Changing an antibody against an EthD family reductase

The target is an EthD family reductase from Alphaproteobacteria: MIVVSVSYPNDPATRFDEAYYLQTHIPMVKQRWSGMGLQSVQVLRGLGTPDGGPAPMRITALLAWDSTEALGRAVEAHGAEIFGDIPNFTDGRPVMQVSEPAG

The starting antibody Fv, numbered sequentially along each chain: VH: QVQLQQSGAELARPGASVKLSCKASGYTFTPPQANWVKQRTGQGLEWIGEIVPVDGDTYYNEKFKGKATLTADKSSSTAYMQLSSLTSEDSAVYFCTRAKLDIWQFSVTLDYWGQGTLVTVSA VL: QAVVTQESALTTSPGETVTLTCRSSTGAITASNLLNWVQEKPDHLFTGLIGGTSNRIPGVPARFSGSLIGDKAALTITGAQTEDEAIYFCALYLSKRQVFGGGTKLTVL

Co-folded model of the target and the binder:
């Protein structure tokens, strides 16, 4: 199992349509990829820093996958549709990382 | 080296159907999603649709729904496009191409193109 | 629906810098857009040039560069050469579909 984190920086110069993201984009991700090794999607809304400052990331999605090979096949198959949808909810780029559970 | 080899020219009458093929070769890659593109003489490019060979899913430009039908044979790494109910408006060169997404570079490229298939529809 | 607009024709000379632009009817082209640039030479010879905003495909000469200028995407040829005479298309993924611009015919005299 691996986890892909997809985070959208909380940049005041960018827009983010959270309703579209949650109601349209994320369901599309699940529809396309649940049969291709996507195990789960958890979406985290940034609340802030512990000292009360603004959250560095406004939204972080955690996508659990069977393997990096499954992720690769899923992206190759439907990645253009999924990533091509991003302008419909933001004009910024996500920050992405592939991780494995370590403890 | 990936190559996209398209079938030969088609001469058809109005109302007929033709089926074009696009065979991928170069065994260092998985079979590509075939994107199909239309180019009429002296005109730009129109995207027709894409087929995803792993699950057979298709994406169509609304303009071409009912005109084009995309299929694929994974075992032969060949994508097909059938054009039905042909008219003179369907006379064009048709290309298959691969759209490659690189999520780390946040980019898409049309990196491999077939040589094109001329379709001529005449009475 | 969505229309992608490019200059119909541009003329330059060898050694000059020329910039081709690409505009979307749906709004500004931004870093979040999936776009690419393709070159067409005679006999339907298509070659990918740039993926995304600025990523040059391997083997493409360094004189080709991509950028965003205001609300448009741009392809710049720095030091144009006679073999750069071609038609240049930009393409955008807009949701579930790819939309090509009308293409820019570049003449190098």
């Amino acid at each position: 199992m691996i986890v892909v984190s997809v985070s959208y920086p909380n940049d005041p110069a960018t827009r983010f349509d959270e309703a579209y993201y949650l109601q349209t984009h994320i369901p599309m991700v699940k529809q396309r990829w649940s049969g291709m090794g996507l195990q789960s999607v958890q979406v985290l809304r940034g609340l802030g820093t512990p000292d009360g400052g603004p959250a560095p990331m406004r939204i972080t999605a955690l996508l659990a996958w069977d393997s990096t090979e499954a992720l690769g096949r899923a992206v190759e198959a439907h990645g253009a549709e999924i990533f091509g949808d991003i302008p419909n909810f933001t004009d910024g780029r996500p920050v992405m990382q592939v991780s494995e559970p370590a403890g | 080296q990936v190559q996209l080899q398209q079938s030969g020219a088609e001469l058809a009458r109005p109302g007929a159907s033709v089926k074009l093929s696009c065979k991928a070769s170069g065994y260092t890659f998985t079979p590509p999603q075939a994107n199909w593109v239309k180019q009429r003489t002296g005109q730009g490019l129109e995207w027709i649709g894409e087929i995803v060979p792993v699950d057979g899913d298709t994406y169509y430009n609304e303009k071409f729904k009912g005109k084009a039908t995309l299929t694929a044979d994974k075992s032969s790494s060949t994508a097909y496009m059938q054009l039905s109910s042909l008219t003179s408006e369907d006379s064009a060169v048709y290309f298959c191409t691969r759209a490659k997404l690189d999520i780390w570079q946040f980019s898409v490229t049309l990196d491999y193109w077939g040589q094109g298939t001329l379709v001529t529809v005449s009475a | 629906q969505a229309v992608v607009t490019q200059e119909s024709a541009l003329t330059t000379s060898p050694g000059e810098t020329v910039t081709l632009t690409c505009r979307s009817s749906t709004g500004a082209i931004t870093a979040s857009n999936l776009l690419n640039w393709v070159q067409e030479k005679p006999d339907h010879l298509f070659t990918g040039l740039i993926g995304g905003t600025s990523n040059r495909i391997p083997g493409v000469p360094a004189r080709f560069s991509g950028s965003l200028i205001g609300d448009k995407a741009a392809l710049t040829i720095t030091g144009a050469q006679t073999e750069d005479e071609a038609i240049y298309f930009c393409a955008l993924y807009l949701s579930k579909r790819q939309v090509f611009g009308g293409g820019t015919k570049l003449t190098v005299l």

Every structure and outcome here comes from prediction, so the effects on binding are plausible estimates that have not been measured.

Q: What does heavy Asp57Asn, in CDR-H2, do to the starting design?

A: It gives a predicted loss and is dropped. Asp57 forms a salt bridge with target Arg32 and rests against target His78. Asparagine is similar in shape but uncharged: the bridge disappears and His78 is only grazed. Heavy Tyr59 also loses target Arg32, and heavy Trp104 loses target Met96. The missing charge is a likely cause.

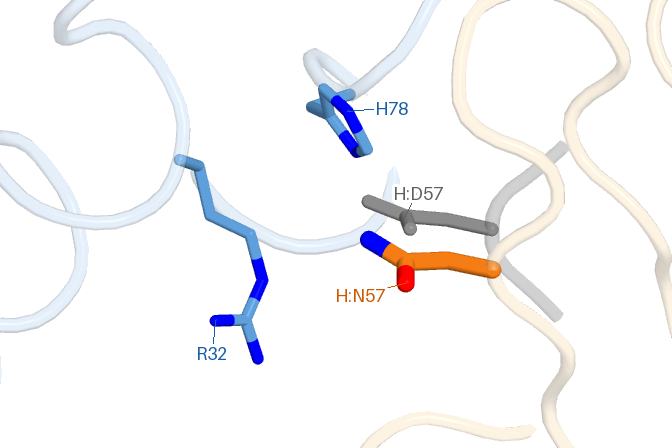
Heavy Asp57Asn near target Arg32 and His78, with the old side chain gray, the new one orange and target residues blue. Throughout, dashed lines are the polar contacts of just the one model drawn; a bond that most other predictions lack is treated as absent in the text.

Q: How does light Arg97Gln, in CDR-L3, compare?

A: It scores level with the start and is not kept. Neither side chain holds a steady contact with the target, which may be why the charge is dispensable. Light Leu34 and Tyr93 pick up contacts to no net effect.

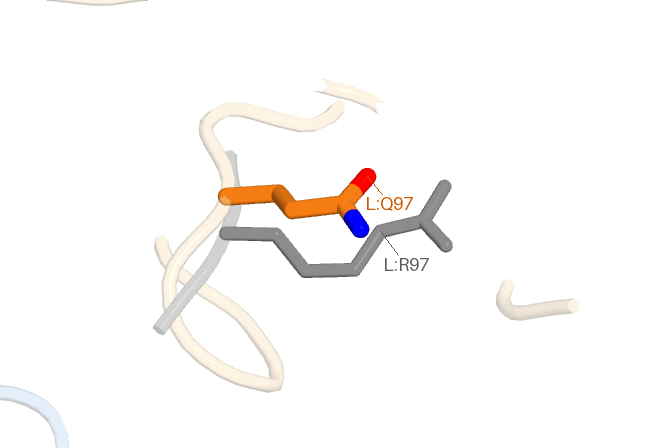
Light Arg97Gln, with no target residue close enough to be drawn.

Q: What happens with heavy Leu101Ile, in CDR-H3?

A: The modelled interaction gets weaker, so leucine stays. Leu101 lies against target Gly79 and Phe83. Isoleucine keeps both and adds target Val75 and Ala80, so lost contacts cannot explain the result. Its branch next to the backbone may suit the loop less well.

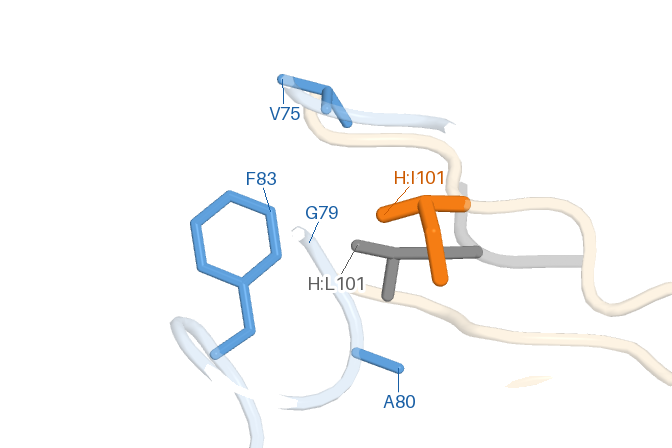
Heavy Leu101Ile beside target Val75, Gly79, Ala80 and Phe83.

Q: And heavy Val108Leu, also in CDR-H3?

A: This comes out ahead in the prediction and becomes the best design so far. Valine makes no lasting target contact, while the longer leucine reaches Ala80 on a target helix, plausibly filling a gap with nonpolar surface. Light Thr53 also gains a hydrogen bond to target Arg93, and light Tyr93 settles against target Glu81 and Gly84, though heavy Tyr59 slips off target Arg32.

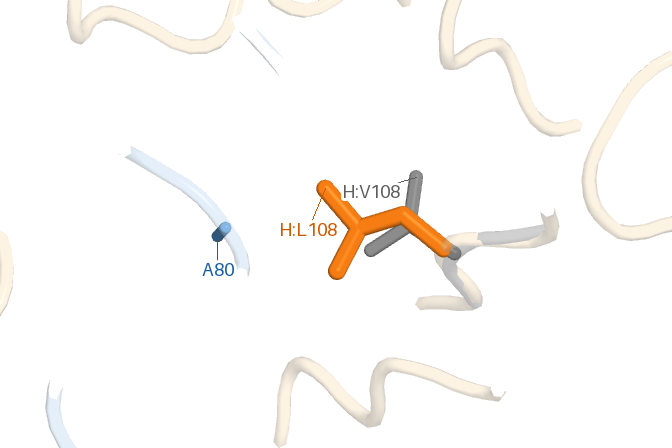
Heavy Val108Leu beside target Ala80.

Q: What follows from combining heavy Leu108Met with light Leu34Ile, in CDR-L1?

A: A large predicted loss follows, and both leucines stay. Met108 only brushes target Ala80. Light Leu34 covers target Phe83 and Gly84, whereas isoleucine retains just Phe83, and heavy Leu101 loses its own hold on Phe83. The nonpolar fit around this helix seems sensitive to shape, but the step cannot apportion blame.

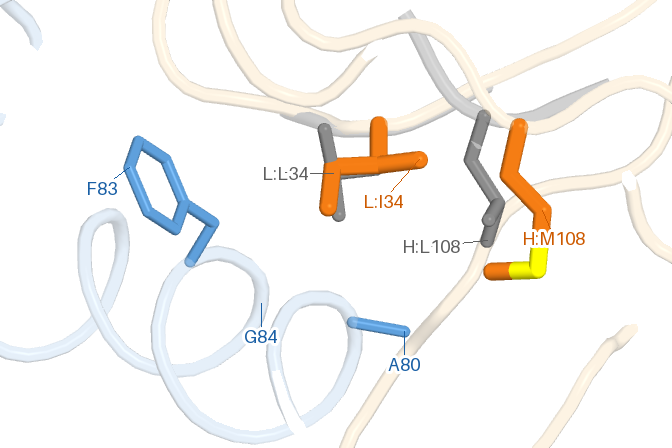
Light Leu34Ile and heavy Leu108Met beside target Ala80, Phe83 and Gly84.

Q: How does heavy Asp55Ser, in CDR-H2, fare together with heavy Leu108Phe?

A: The pair scores far below the best design so far and is discarded. Serine gives up the hydrogen bond from Asp55 to target His78, while Phe108 still meets target Ala80. Heavy Asp57 loses its bridge to target Arg32, and light Thr53 its bond to target Arg93. The shorter serine, the bulkier ring or both could be responsible.

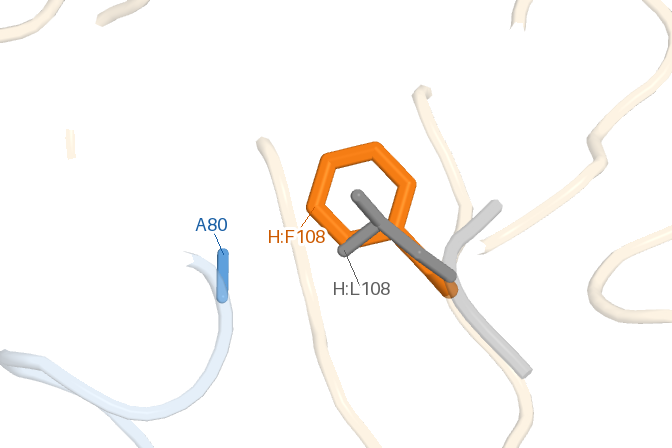
Heavy Leu108Phe beside target Ala80.

Q: What is the effect of light Thr53Ile, in CDR-L2?

A: It is predicted to be helpful and is carried forward. Isoleucine lacks the hydroxyl with which threonine bonds to Arg93 in a target loop, and only skims that residue. The backbone of neighboring light Gly52 bonds to Arg93 instead, while heavy Tyr59 loses its packing with target Glu81. The backbone bond may hold the arginine better, though this exchange does not clearly explain the gain.

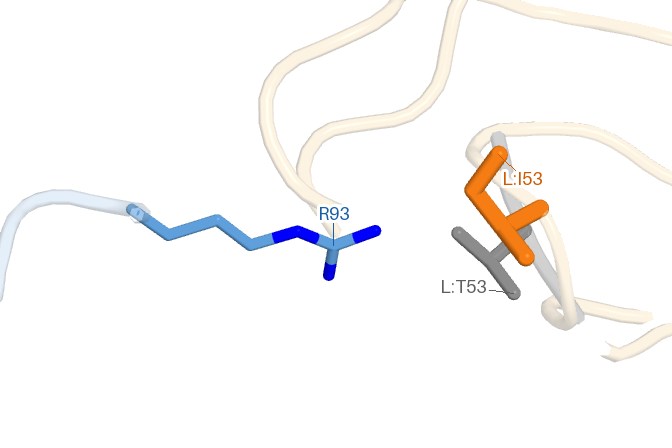
Light Thr53Ile beside target Arg93.

Q: What about heavy Val52Ile, in CDR-H2, with light Lys96Asn, in CDR-L3?

A: The prediction hardly moves, and neither is adopted. The larger isoleucine sits against target Ala77 and His78, which valine only grazes at this stage. Asn96 still touches target Glu81 but gives up the lysine's salt bridge to it, while also removing a positive charge near target Arg32. Heavy Gln33 loses a bond to the backbone of target Ala77, and light Ser95 gains a backbone bond with target Gly84. These effects may cancel.

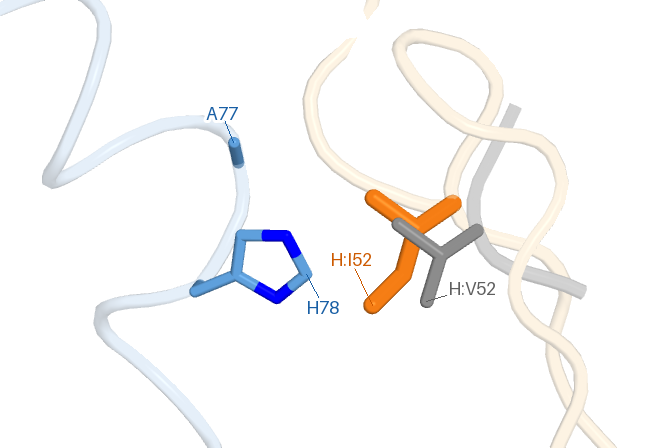
Heavy Val52Ile beside target Ala77 and His78.

Q: How does heavy Tyr59His, in CDR-H2, turn out?

A: It is predicted to be harmless but no better, so tyrosine remains. Tyr59 now hydrogen-bonds to target Arg32, whereas the smaller histidine makes only glancing contact with Arg32 and Glu81. Heavy Asp57 also ends up near the like charge of target Glu81. The tyrosine's bond appears to contribute little.

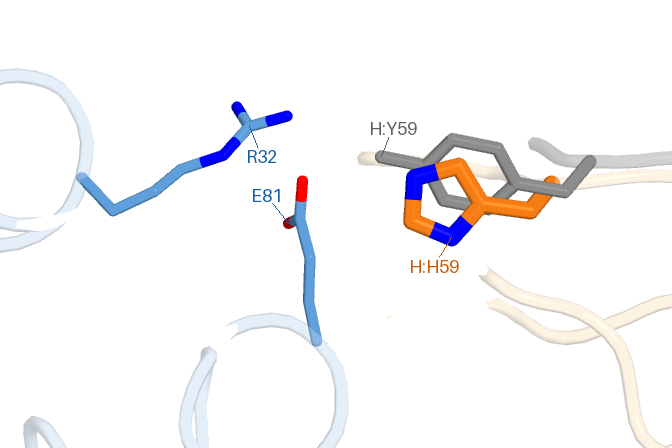
Heavy Tyr59His near target Arg32 and Glu81.

Q: What if heavy Tyr59Arg comes with heavy Leu108Ser?

A: The design comes out behind in the prediction and is set aside. Arg59 trades the bond to target Arg32 for a salt bridge with target Glu81, bringing its positive charge close to Arg32. The small, polar Ser108 leaves target Ala80, and light Gly52 loses its bond to target Arg93. Losing the leucine is a plausible cause, given its earlier benefit, but repulsion could contribute.

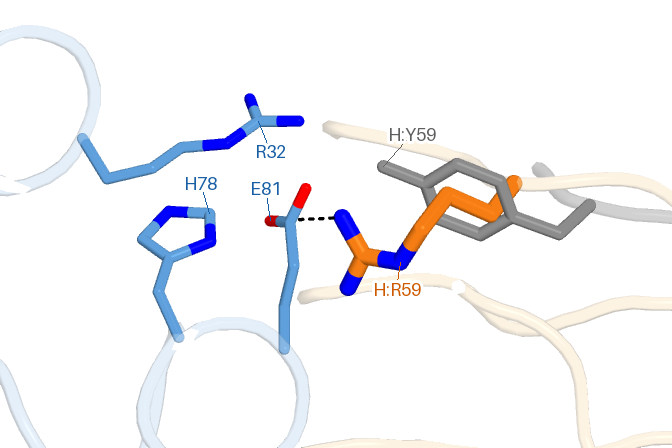
Heavy Tyr59Arg near target Arg32, His78 and Glu81.

Q: Where does heavy Tyr59Phe leave the design?

A: It scores about even and is not retained. Without the hydroxyl, the bond to target Arg32 goes, and the ring leans on target Glu81. Again that bond looks expendable.

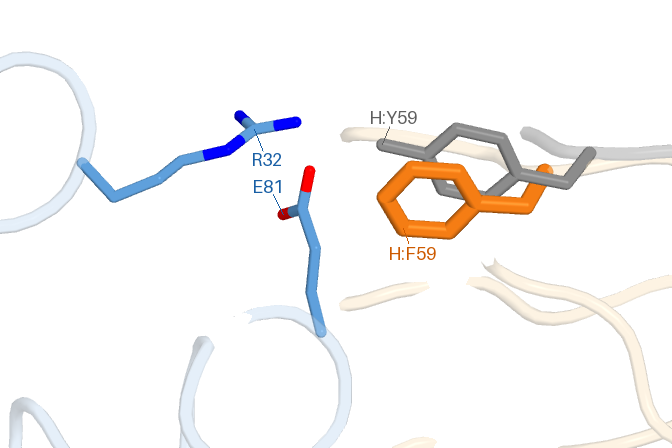
Heavy Tyr59Phe near target Arg32 and Glu81.

Q: What does light Leu34Pro do?

A: The modelled interaction gets much weaker, and the change is rejected. Proline keeps the contact with target Gly84 but no longer reaches Phe83. Losing that nonpolar contact probably matters, and proline's constrained backbone may also distort CDR-L1.

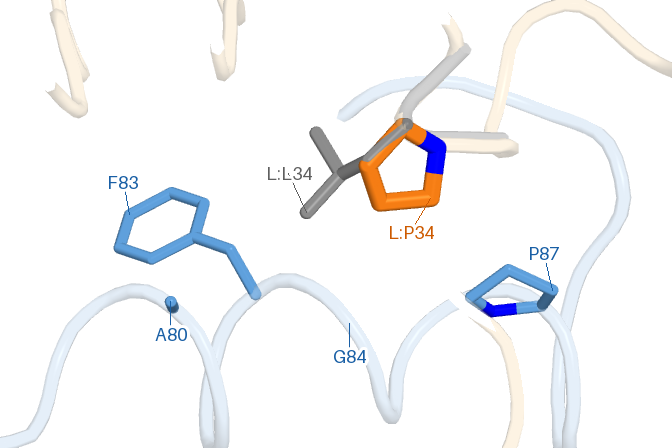
Light Leu34Pro near target Ala80, Phe83, Gly84 and Pro87.

Q: And light Leu34Phe at the same position?

A: This is a predicted loss, so Leu34 stays. The ring touches target Phe83 and Gly84 and extends to Ala80, but heavy Leu101 loses Phe83 and heavy Leu108 loses Ala80. Heavy Tyr59 also shifts from target Arg32 to His78 and Glu81. The ring seems to crowd out its neighbors, suggesting that leucine's size suits this shared space.

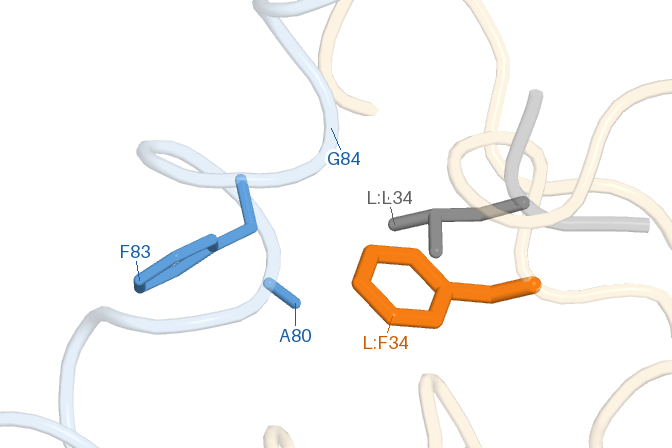
Light Leu34Phe beside target Ala80, Phe83 and Gly84.

Q: How does heavy Tyr59Leu compare?

A: The prediction is essentially unchanged, and tyrosine is kept. Leucine forfeits the bond to target Arg32 and finds no stable contact in its place. With histidine and phenylalanine also tolerated, this position appears to carry little of the interface.

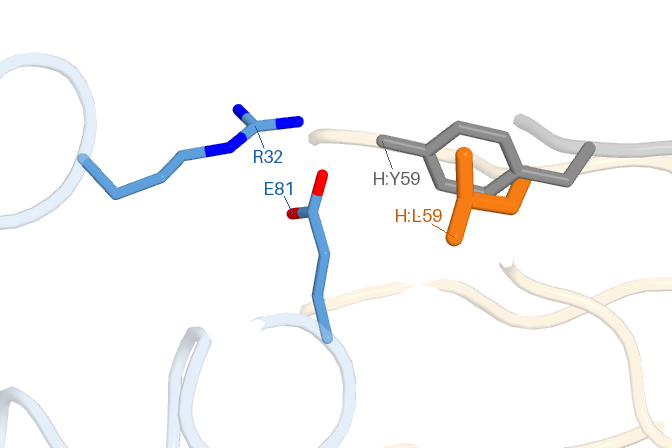
Heavy Tyr59Leu near target Arg32 and Glu81.

Q: What comes of heavy Trp104Asp, in CDR-H3?

A: It scores on a par with the best design so far and is not taken up. Tryptophan lies across Met96 and Val98 on a target strand, and the small, charged aspartate holds neither. Heavy Ile103 moves against Met96, perhaps compensating. Even a large hydrophobic contact can be dispensable in the prediction.

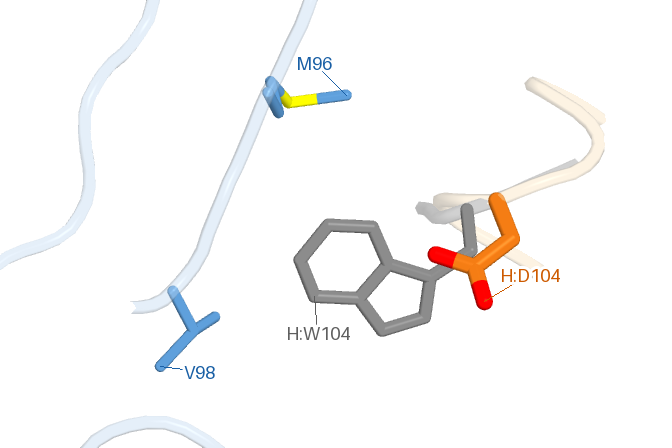
Heavy Trp104Asp near target Met96 and Val98.

Q: What results from heavy Asp57Gln with heavy Leu108Lys?

A: The pair is predicted to be harmful and is dropped. Neutral Gln57 rests against target His78 but has no salt bridge with Arg32. Lys108 still touches target Ala80, bringing a charge to a nonpolar spot. Heavy Leu101 loses target Phe83, and heavy Tyr59 its bond to Arg32. Either change could account for the decline.

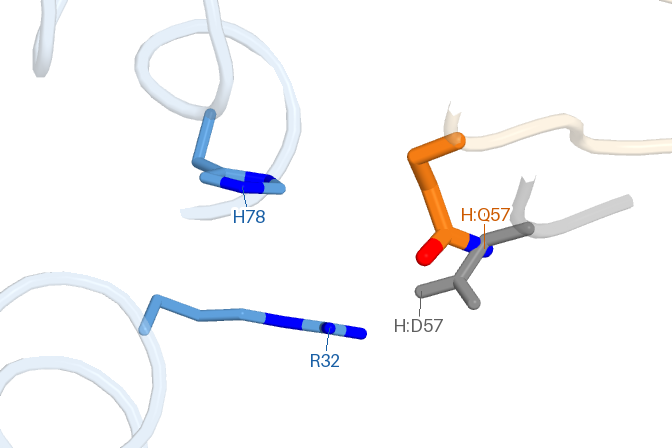
Heavy Asp57Gln near target Arg32 and His78.

Q: How do light Thr30Val and light Asn33His, both in CDR-L1, fare together?

A: They bring a predicted gain, and both are carried forward. Valine lies against target Asp91 as threonine did, and histidine against target Pro87 as asparagine did. Heavy Val54 gains contact with target Ala77, but that also appears in steps with no benefit. A histidine ring may cover proline better, yet the contacts do not explain the gain, and neither change is tested alone.

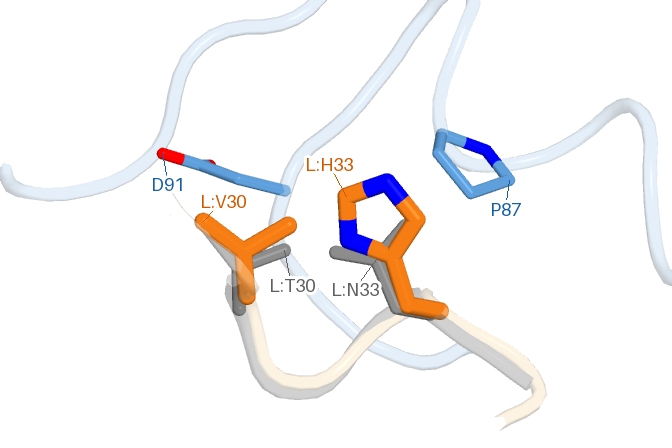
Light Thr30Val and Asn33His beside target Pro87 and Asp91.

Q: What happens when heavy Asp55Asn is paired with light Lys96Asn?

A: The modelled interaction stays about as strong, and neither is kept. Asn55 loses the hydrogen bond to target His78. Asn96 replaces the salt bridge to target Glu81 with a hydrogen bond and removes the like charge near target Arg32. Heavy Asp57 loses its bridge to Arg32, and light Leu34 its contact with target Gly84. Relief of repulsion may offset these losses, or the bridge may matter less than earlier steps suggest.

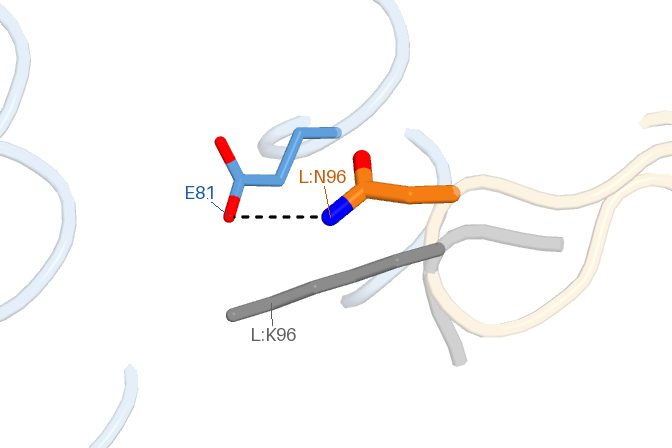
Light Lys96Asn beside target Glu81.

The best design overall carries heavy Val108Leu and light Thr30Val, Asn33His and Thr53Ile. It scores far above the start, with a confidently predicted interface.

Its sequence is: VH: QVQLQQSGAELARPGASVKLSCKASGYTFTPPQANWVKQRTGQGLEWIGEIVPVDGDTYYNEKFKGKATLTADKSSSTAYMQLSSLTSEDSAVYFCTRAKLDIWQFSLTLDYWGQGTLVTVSA VL: QAVVTQESALTTSPGETVTLTCRSSTGAIVASHLLNWVQEKPDHLFTGLIGGISNRIPGVPARFSGSLIGDKAALTITGAQTEDEAIYFCALYLSKRQVFGGGTKLTVL

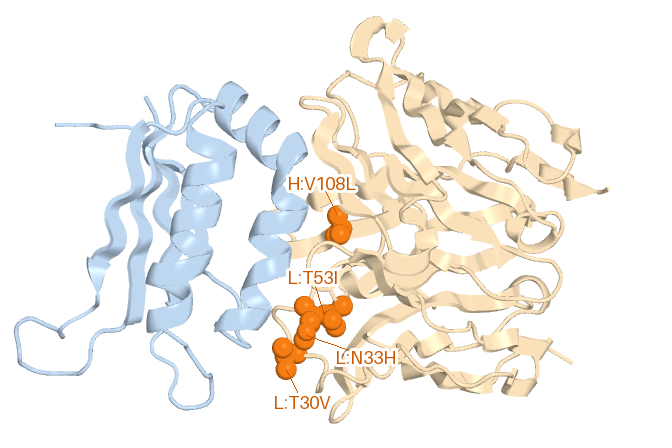
The final complex, with the target pale blue, the binder pale orange and side chains that differ from the start as orange spheres.

Against this target, the predictions favor a well-fitted nonpolar cover over the helical surface at Gly79, Ala80, Phe83 and Gly84, with leucine at heavy 101, heavy 108 and light 34. Heavy Ile103 and Phe106 also meet target Phe83, but are never varied. The predictions favor aspartate at heavy 57, opposite target Arg32, although its salt bridge is not always essential. They also prefer isoleucine at light 53, with the neighboring backbone bonding to target Arg93, and light Val30 and His33, as a pair, against target Asp91 and Pro87.

Heavy 59, heavy 104 and light 97 tolerate the single changes tried. The predictions argue against proline or phenylalanine at light 34, isoleucine at heavy 101 and a neutral amide at heavy 57. Every replacement of heavy Leu108 also comes out behind, though always alongside another change. Around target Phe83, they favor side chains that leave room for their neighbors over those that simply touch more of the target.